User: What is this target, and where does the nanobody sit on it?

Target sequence: MCLAIPARVVSVDSDEMAIVALEGIRKPVSTALLEEVAVGDYVLVHVGYALHKLSEEEAERTLQLMAEAGVLAEELEEMAGEPVVGTDA

Starting nanobody: QVQLQESGGGLVQAGGSLRLSCAASGFTSSIDLTGWYRQAPGKEREFVAAIFRDGMLFYADSVKGRFTISRDNAKNTVYLQMNSLKPEDTAVYYCAAMYGYYGGRYKYWGQGTQVTVSS

Predicted structure:
């Protein structure tokens, strides 16, 4: 299951939305299922939904495993191409 | 209008199995994702498993290999099959659904169902 990708929260919107970043890619994501989200948190993201928080160590390990499995670049391309979530700007 | 109805919780011995159900009603289009979360006393709610409209499945590491999430679209119901249960799995299990495309404007939670695993 390699279509969910860890990303770091870089800004938080009061409407249960946040901007996350990975490898120079920035995306708005829904945080509606999470109790607390802060800048600097790592979250697991699929198709614009943050599913749960990860420790920094868990995020790094997951990204390492994706890289070792040869799927990280493909997942980054898919993330960059996903529809923009919750943004109307 | 939208409701989630959870069932299947209960008391089970360690090593046993339970199947949770989350029946959804009142939706007019496909749910983007259905997930299971759990909360033990004194702890934060934690992710357990999710199934997305595109068919992708995700599991927390602590349950991978033991729990299986599945969906019956004809019944608008999502299941969580929990095998090899441990006392550490004891929690209230909540079903959550997101609807509204692209990260969902609408979030719905079930009332929770207690799962207790005894040694």
């Amino acid at each position: 299951m390699c279509l969910a990708i860890p990303a770091r929260v870089v800004s938080v919107d009061s409407d249960e939305m946040a901007i996350v970043a990975l490898e120079g890619i920035r995306k708005p994501v829904s945080t509606a299922l999470l109790e607390e989200v802060a800048v600097g948190d790592y979250v697991l993201v699929h198709v614009g939904y943050a599913l749960h928080k990860l420790s920094e160590e868990e995020a790094e390990r997951t990204l390492q495993l994706m890289a070792e499995a040869g799927v990280l670049a493909e997942e980054l391309e898919e993330m960059a191409g996903e529809p923009v979530v919750g943004t109307d700007a | 209008q939208v409701q989630l109805q959870e069932s299947g919780g209960g008391l089970v011995q360690a090593g046993g199995s339970l199947r949770l159900s989350c029946a959804a009603s009142g939706f007019t289009s496909s749910i983007d994702l259905t997930g299971w979360y759990r909360q033990a006393p004194g702890k934060e709610r934690e992710f357990v498993a999710a199934i997305f409209r595109d068919g992708m499945l995700f599991y927390a590491d602590s349950v991978k290999g033991r729990f299986t999430i599945s969906r019956d679209n004809a019944k608008n119901t999502v299941y969580l099959q929990m095998n090899s249960l441990k006392p550490e799995d004891t929690a209230v299990y909540y079903c959550a659904a997101m609807y509204g495309y692209y990260g969902g404007r609408y979030k719905y939670w079930g009332q929770g169902t207690q799962v207790t695993v005894s040694s």

Model: The target is the hydrogenase maturation factor HypC from Pseudomonadota. The site centres on its strand residues Leu44, His46, Tyr49, Leu51 and His52 and the loop from Ala32 to Glu36, and extends to Glu16, Val85 and Gly86. Numbering is sequential along each chain and follows no antibody scheme. All structures here are computer models, and every effect on binding is predicted from them rather than measured.

User: After F52S, how well does the nanobody bind?

Model: With F52S, it is predicted to bind less well than the start. The binder's Phe52, in CDR2, lies against target His46, Val47, Tyr49 and Leu51, while the serine variant has no reliably modelled position on the target. A small polar group probably cannot cover this largely hydrophobic patch. The starting design remains the current lead.

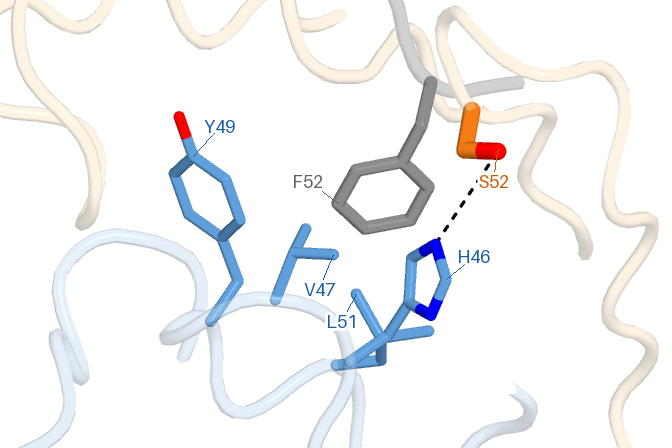
F52S beside target His46, Val47, Tyr49 and Leu51, with the old side chain gray, the new one orange and target residues blue. Here and below, any dashes link polar atoms that lie close in one sampled model; the text goes by what most predictions agree on, which may be fewer bonds.

User: Does L57I make the binder less sticky toward the target?

Model: No, L57I is predicted to leave it about equally sticky. Neither leucine nor isoleucine keeps up a contact with the target from this CDR2 position, which likely explains the indifference. The mutation is not kept.

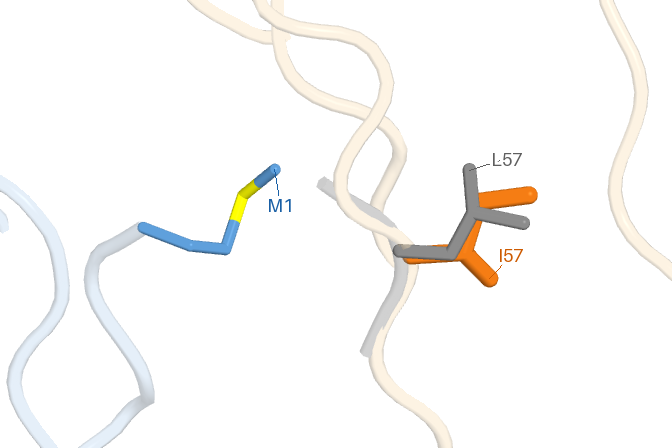
L57I, shown with target Met1.

User: In the model, does D32N tighten or loosen the complex?

Model: D32N loosens the modelled complex. The binder's Asp32, in CDR1, rests against target Tyr49 and hydrogen-bonds to it, but the asparagine variant cannot be placed with confidence. The two side chains are similar in size, so the charged carboxylate may be the better partner for the tyrosine. Asp32 stays.

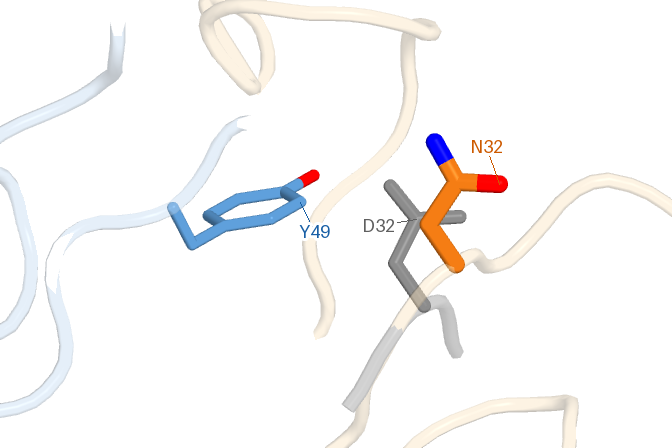
D32N, shown with target Tyr49.

User: How well does it bind after F58E?

Model: F58E is predicted to improve binding, and the variant becomes the current lead. In CDR2, phenylalanine touched target Ala4, His46 and Leu51; glutamate keeps Leu51 and reaches Leu44. Its carbon stem may lie along these leucines while its charged tip stays in water. The gain comes even though binder Asp61 now sits near a like charge, the target's own Glu58.

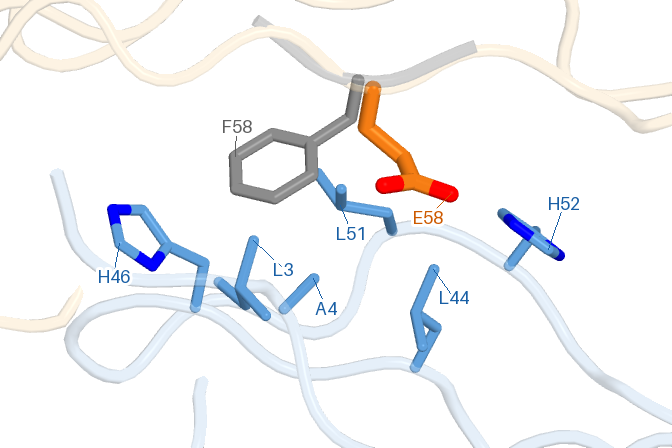
F58E among target Ala4, Leu44, His46 and Leu51.

User: Is the R105L variant less sticky?

Model: No, R105L is predicted to be stickier. Arginine at this CDR3 position had no lasting contact, whereas leucine settles against target Val85 and Gly86. Binder Gly103 also gains a backbone-to-backbone hydrogen bond with Gly86, suggesting that the nonpolar contact helps draw the loops together. The current lead is now F58E+R105L.

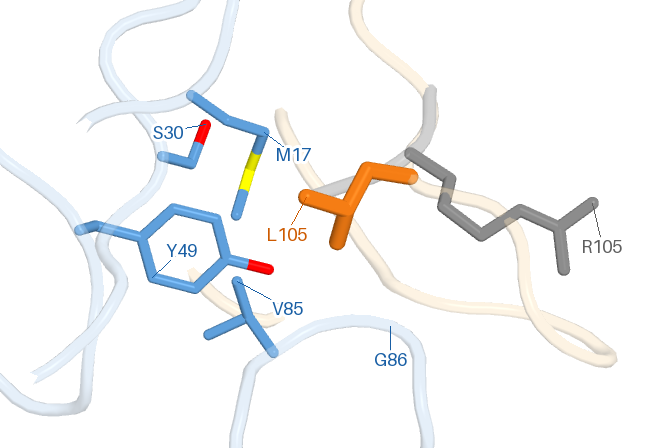
R105L with target Tyr49, Val85 and Gly86.

User: Does E58T tighten or loosen that complex?

Model: E58T loosens it in the model. Threonine touches target Leu51 and hydrogen-bonds to its backbone, but gives up Leu44, and the binder shifts. Its framework Tyr37 trades a hydrogen bond to the backbone of target Leu51 for one to Ala32, and leaves target Leu33, which binder Phe47 and Phe52 now touch. This rearranged fit seems less favorable, and the binder keeps Glu58.

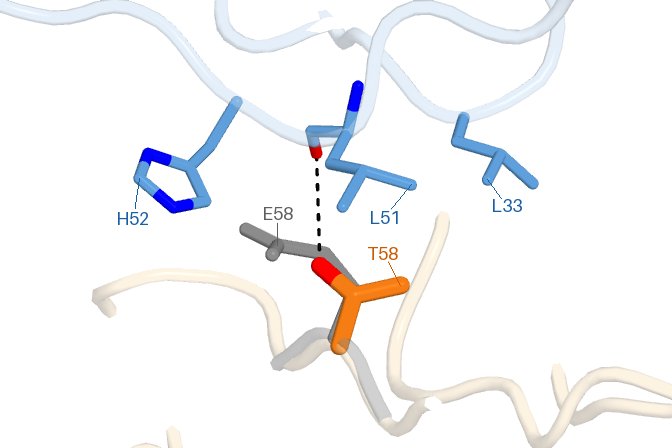
E58T with target Leu33, Leu51 and His52, the old binder laid onto the new pose.

User: After L33Y in the binder, how well does it bind?

Model: L33Y is predicted to bind far less well than the current lead. The binder's Leu33, in CDR1, leans on target Tyr49, and with tyrosine no dependable arrangement emerges. The larger ring and its hydroxyl may not fit the space. Leucine stays.

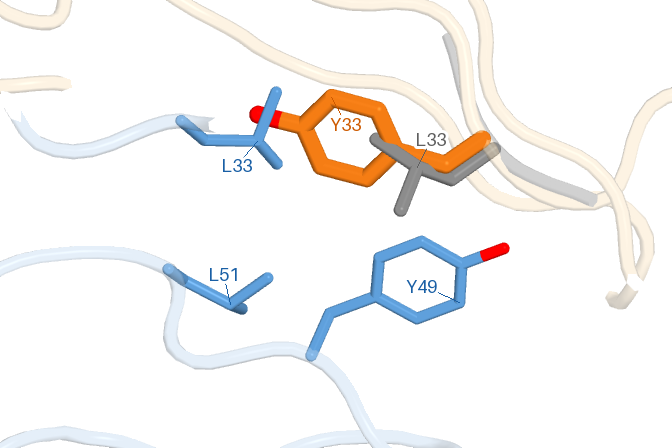
Binder mutation L33Y with target Leu33, Tyr49 and Leu51.

User: With K107N, does the binder become less sticky?

Model: No, K107N is expected to be about as sticky. Lys107, in CDR3, forms a salt bridge with target Glu16, hydrogen-bonds to the backbone of target Ala32, and touches Ala32 and Leu33. Asparagine retains only the packing against Ala32. The contacts do not explain why so little changes, though exposed polar bonds often add little in competition with water. The current lead keeps lysine.

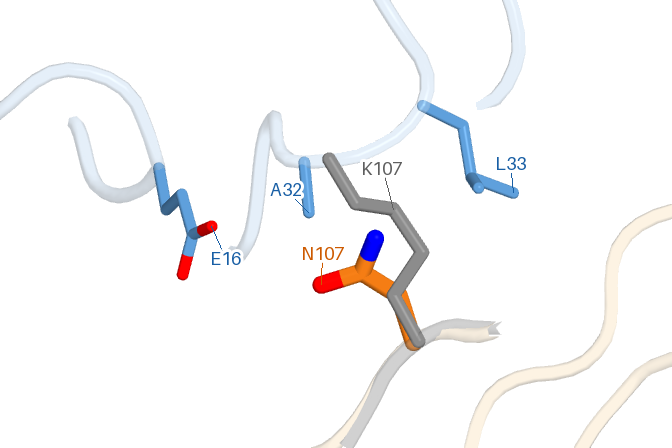
K107N with target Glu16, Ala32 and Leu33.

User: Is the modelled complex tighter or looser with F52R?

Model: F52R makes it much looser in the prediction and is dropped. Phenylalanine spans target His46, Val47, Tyr49 and Leu51, whereas the arginine variant has no trustworthy placement. Both a small polar residue and a long charged one fare worse, which suggests that this patch prefers a hydrophobic ring.

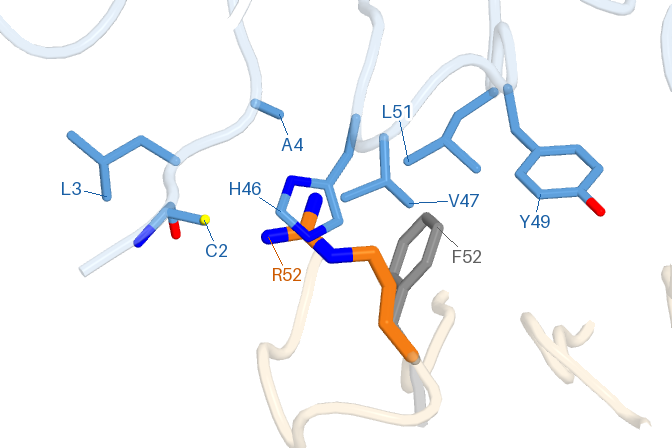
F52R laid onto the earlier design's pose, with target His46, Val47, Tyr49 and Leu51.

User: How well does the L105T variant bind?

Model: L105T is predicted to bind less well. Threonine touches target Tyr49 and Val85 but loses leucine's contact with Gly86, and the backbone hydrogen bond between binder Gly103 and target Gly86 disappears. Like the arginine comparison, this points to a sizeable nonpolar side chain for holding the target loop. Leu105 stays.

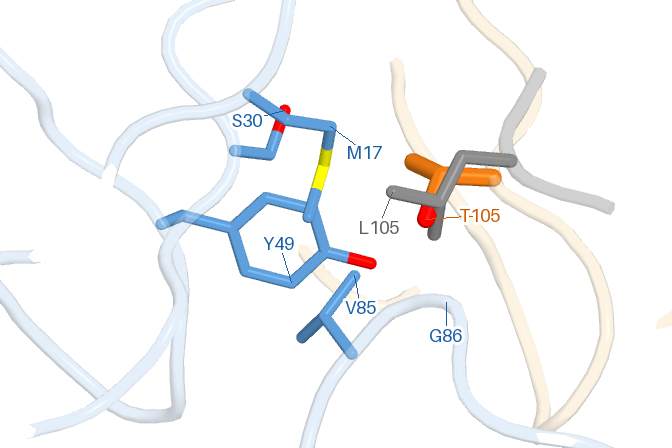
L105T with target Tyr49, Val85 and Gly86.

User: Does M56N make the binder less sticky?

Model: Yes, M56N is predicted to be less sticky. Met56, in CDR2, rests on target His46. Asparagine keeps that contact and adds a hydrogen bond to the backbone of target Cys2, while binder Glu58 reaches target Ala4. However, binder Phe52 loses target Tyr49, and binder Gly103 loses its bond to target Gly86. These losses may outweigh the gains, and methionine is retained.

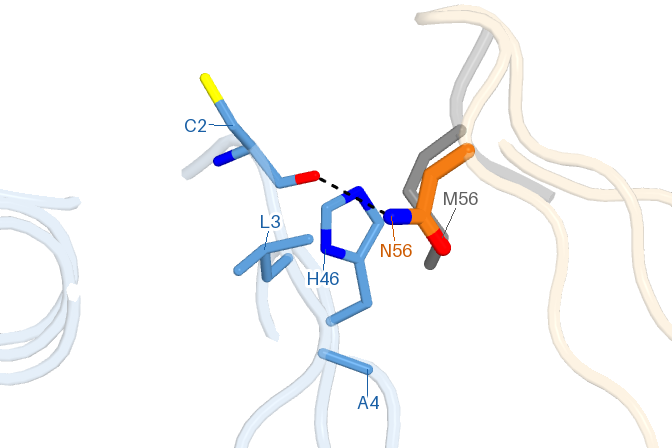
M56N with target Cys2, Ala4 and His46.

User: Does the binder mutation L33I tighten or loosen the complex?

Model: L33I loosens the computed complex and is set aside. Leucine touches target Tyr49; isoleucine also touches target Leu33 and Leu51, while binder Lys107 loses target Leu33. Wider contact need not mean a better fit, and branching next to the backbone may sit awkwardly here.

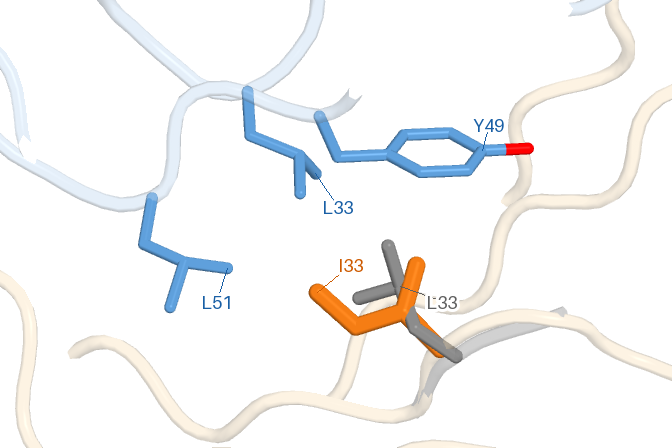
Binder mutation L33I with target Leu33, Tyr49 and Leu51.

User: After G104R, how well does it bind?

Model: With G104R, it is predicted to bind better. Glycine and arginine alike only graze target Gly86 from this CDR3 position, so the contacts do not account for the improvement. The current lead becomes F58E+G104R+R105L.

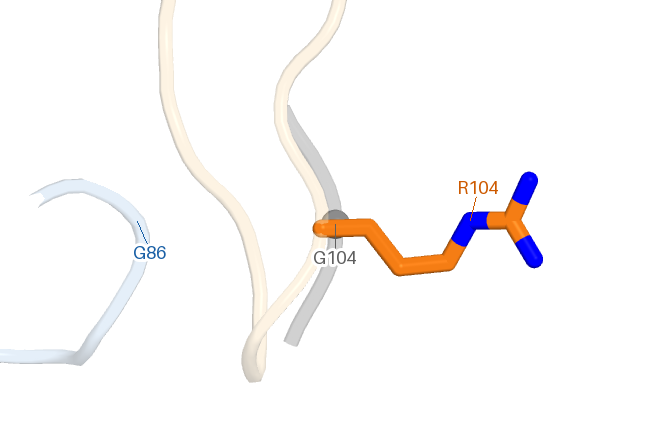
G104R, shown with target Gly86.

User: Is the binder less sticky with E58W?

Model: Yes, E58W is predicted to make it far less sticky. Tryptophan keeps glutamate's contacts with target Leu44 and Leu51 and adds Ala4, so these contacts alone do not explain the drop. Since phenylalanine also trails glutamate, a bulky aromatic group may be poorly accommodated. The binder keeps Glu58.

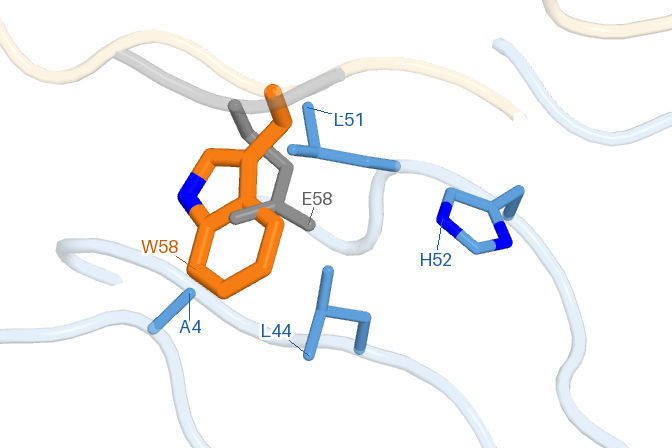
E58W with target Ala4, Leu44, Leu51 and His52.

User: In the model, does D54N tighten or loosen the complex?

Model: D54N greatly loosens the modelled complex. Asp54, in CDR2, lies against target His46 and hydrogen-bonds to it, while asparagine hardly reaches it. Binder Phe52 also loses target Tyr49, although binder Leu33 and Met56 pick up target Leu33 and Leu3, respectively. A carboxylate probably holds the histidine better than a neutral amide does. Asp54 stays.

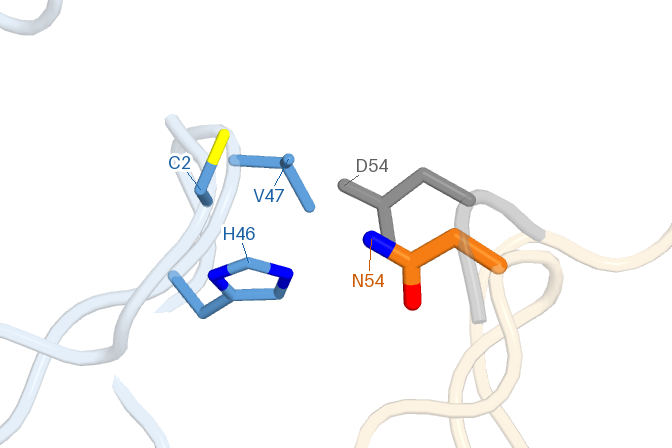
D54N with target Cys2, His46 and Val47.

User: How well does the nanobody bind when it carries L33P?

Model: With L33P, predicted binding is far weaker. Leucine sits against target Tyr49, but the proline variant yields no convincing bound arrangement. Proline shortens the side chain's reach and constrains the backbone, either of which could disturb CDR1. The current lead is unchanged.

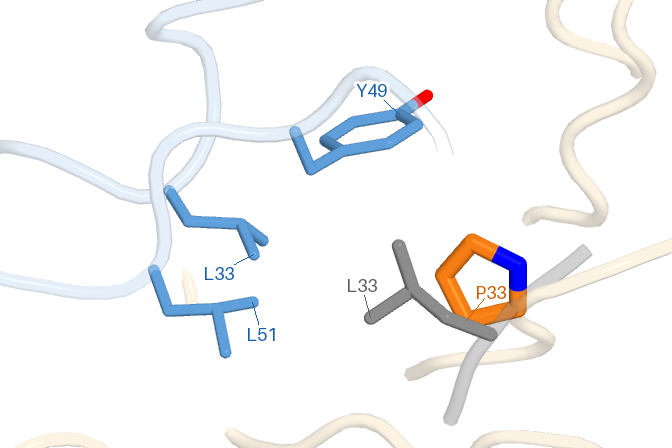
Binder mutation L33P with target Leu33, Tyr49 and Leu51.

User: Does the binder lose stickiness with M56G?

Model: Yes, M56G is expected to be less sticky. Glycine only brushes target His46, where methionine rested. Binder Leu33 gains target Leu33, but binder Phe52 loses target Tyr49, as it does with M56N. Methionine may therefore both cover the histidine and support the nearby ring, and it is kept.

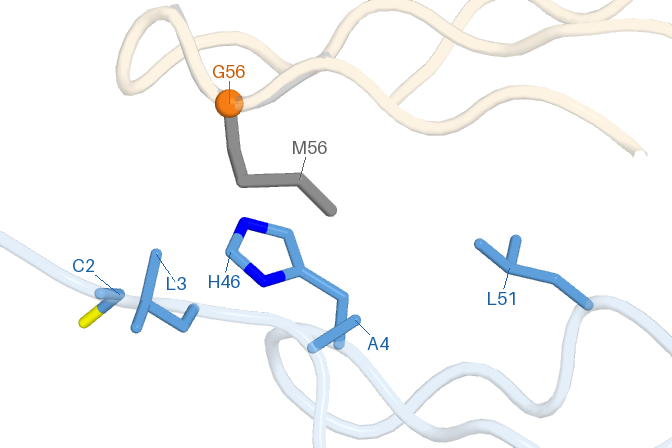
M56G with target Cys2, Ala4, His46 and Leu51.

User: Does D32R tighten or loosen the complex?

Model: D32R makes the modelled complex much looser. Arginine still touches target Tyr49 but lacks aspartate's hydrogen bond to it. Backbone hydrogen bonds from binder Arg45 to target Glu35 and from binder Gly103 to target Gly86 also vanish. Together with D32N, this suggests a preference for a short acidic side chain. Asp32 stays.

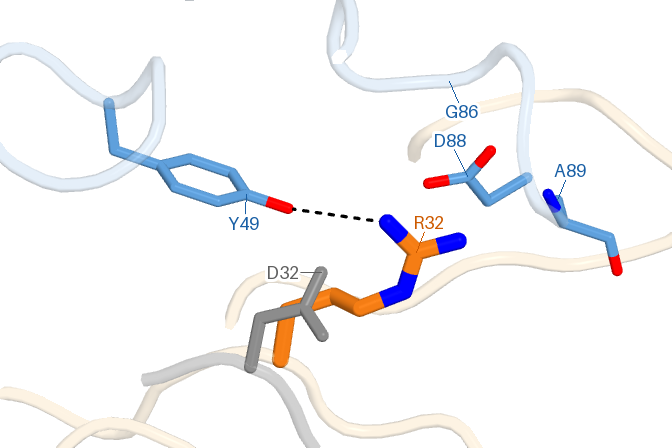
D32R with target Tyr49, Gly86, Asp88 and Ala89.

User: Which variant is best overall?

Model: It is F58E+G104R+R105L, which is predicted to bind far better than the start and has a confidently modelled interface.

Its sequence: QVQLQESGGGLVQAGGSLRLSCAASGFTSSIDLTGWYRQAPGKEREFVAAIFRDGMLEYADSVKGRFTISRDNAKNTVYLQMNSLKPEDTAVYYCAAMYGYYGRLYKYWGQGTQVTVSS

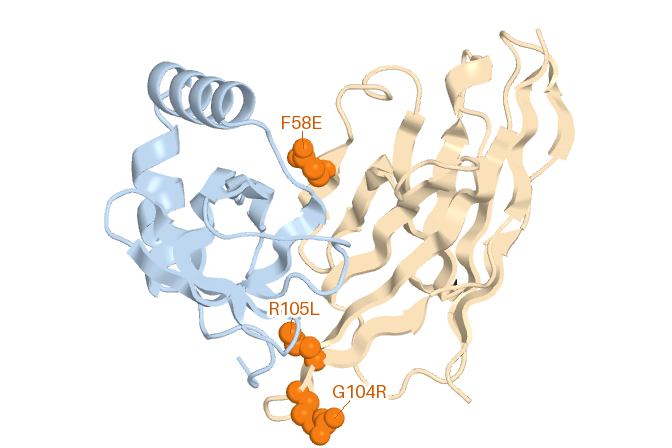
The whole final complex, with the target pale blue, the binder pale orange and the side chains of F58E+G104R+R105L as orange spheres.

User: What does this target want from a binder?

Model: The predictions favor hydrophobic cover over target His46, Val47, Tyr49 and Leu51, flanked by acidic hydrogen-bond partners. On the binder, that means an aromatic Phe52, Leu33 and Met56 for packing, Asp32 facing target Tyr49, and Asp54 facing target His46. They also favor glutamate at binder position 58, beside target Leu44 and Leu51, and leucine at 105, against target Val85 and Gly86. Arginine is preferred to glycine at 104 for no evident reason, while isoleucine at 57 and asparagine at 107 are tolerated.

Binder Tyr37, Phe47, Met98 and Trp109 add packing, and Arg45 forms a salt bridge with target Glu35, though no variant tests these positions.

The predictions weigh most heavily against arginine at binder position 32 or 52, tyrosine or proline at 33, asparagine at 54 and tryptophan at 58. They also disfavor the smaller side chains tried at 52, 56, 58 and 105. Even D32N and L33I weaken predicted binding, so close chemical resemblance is no guarantee beside target Tyr49.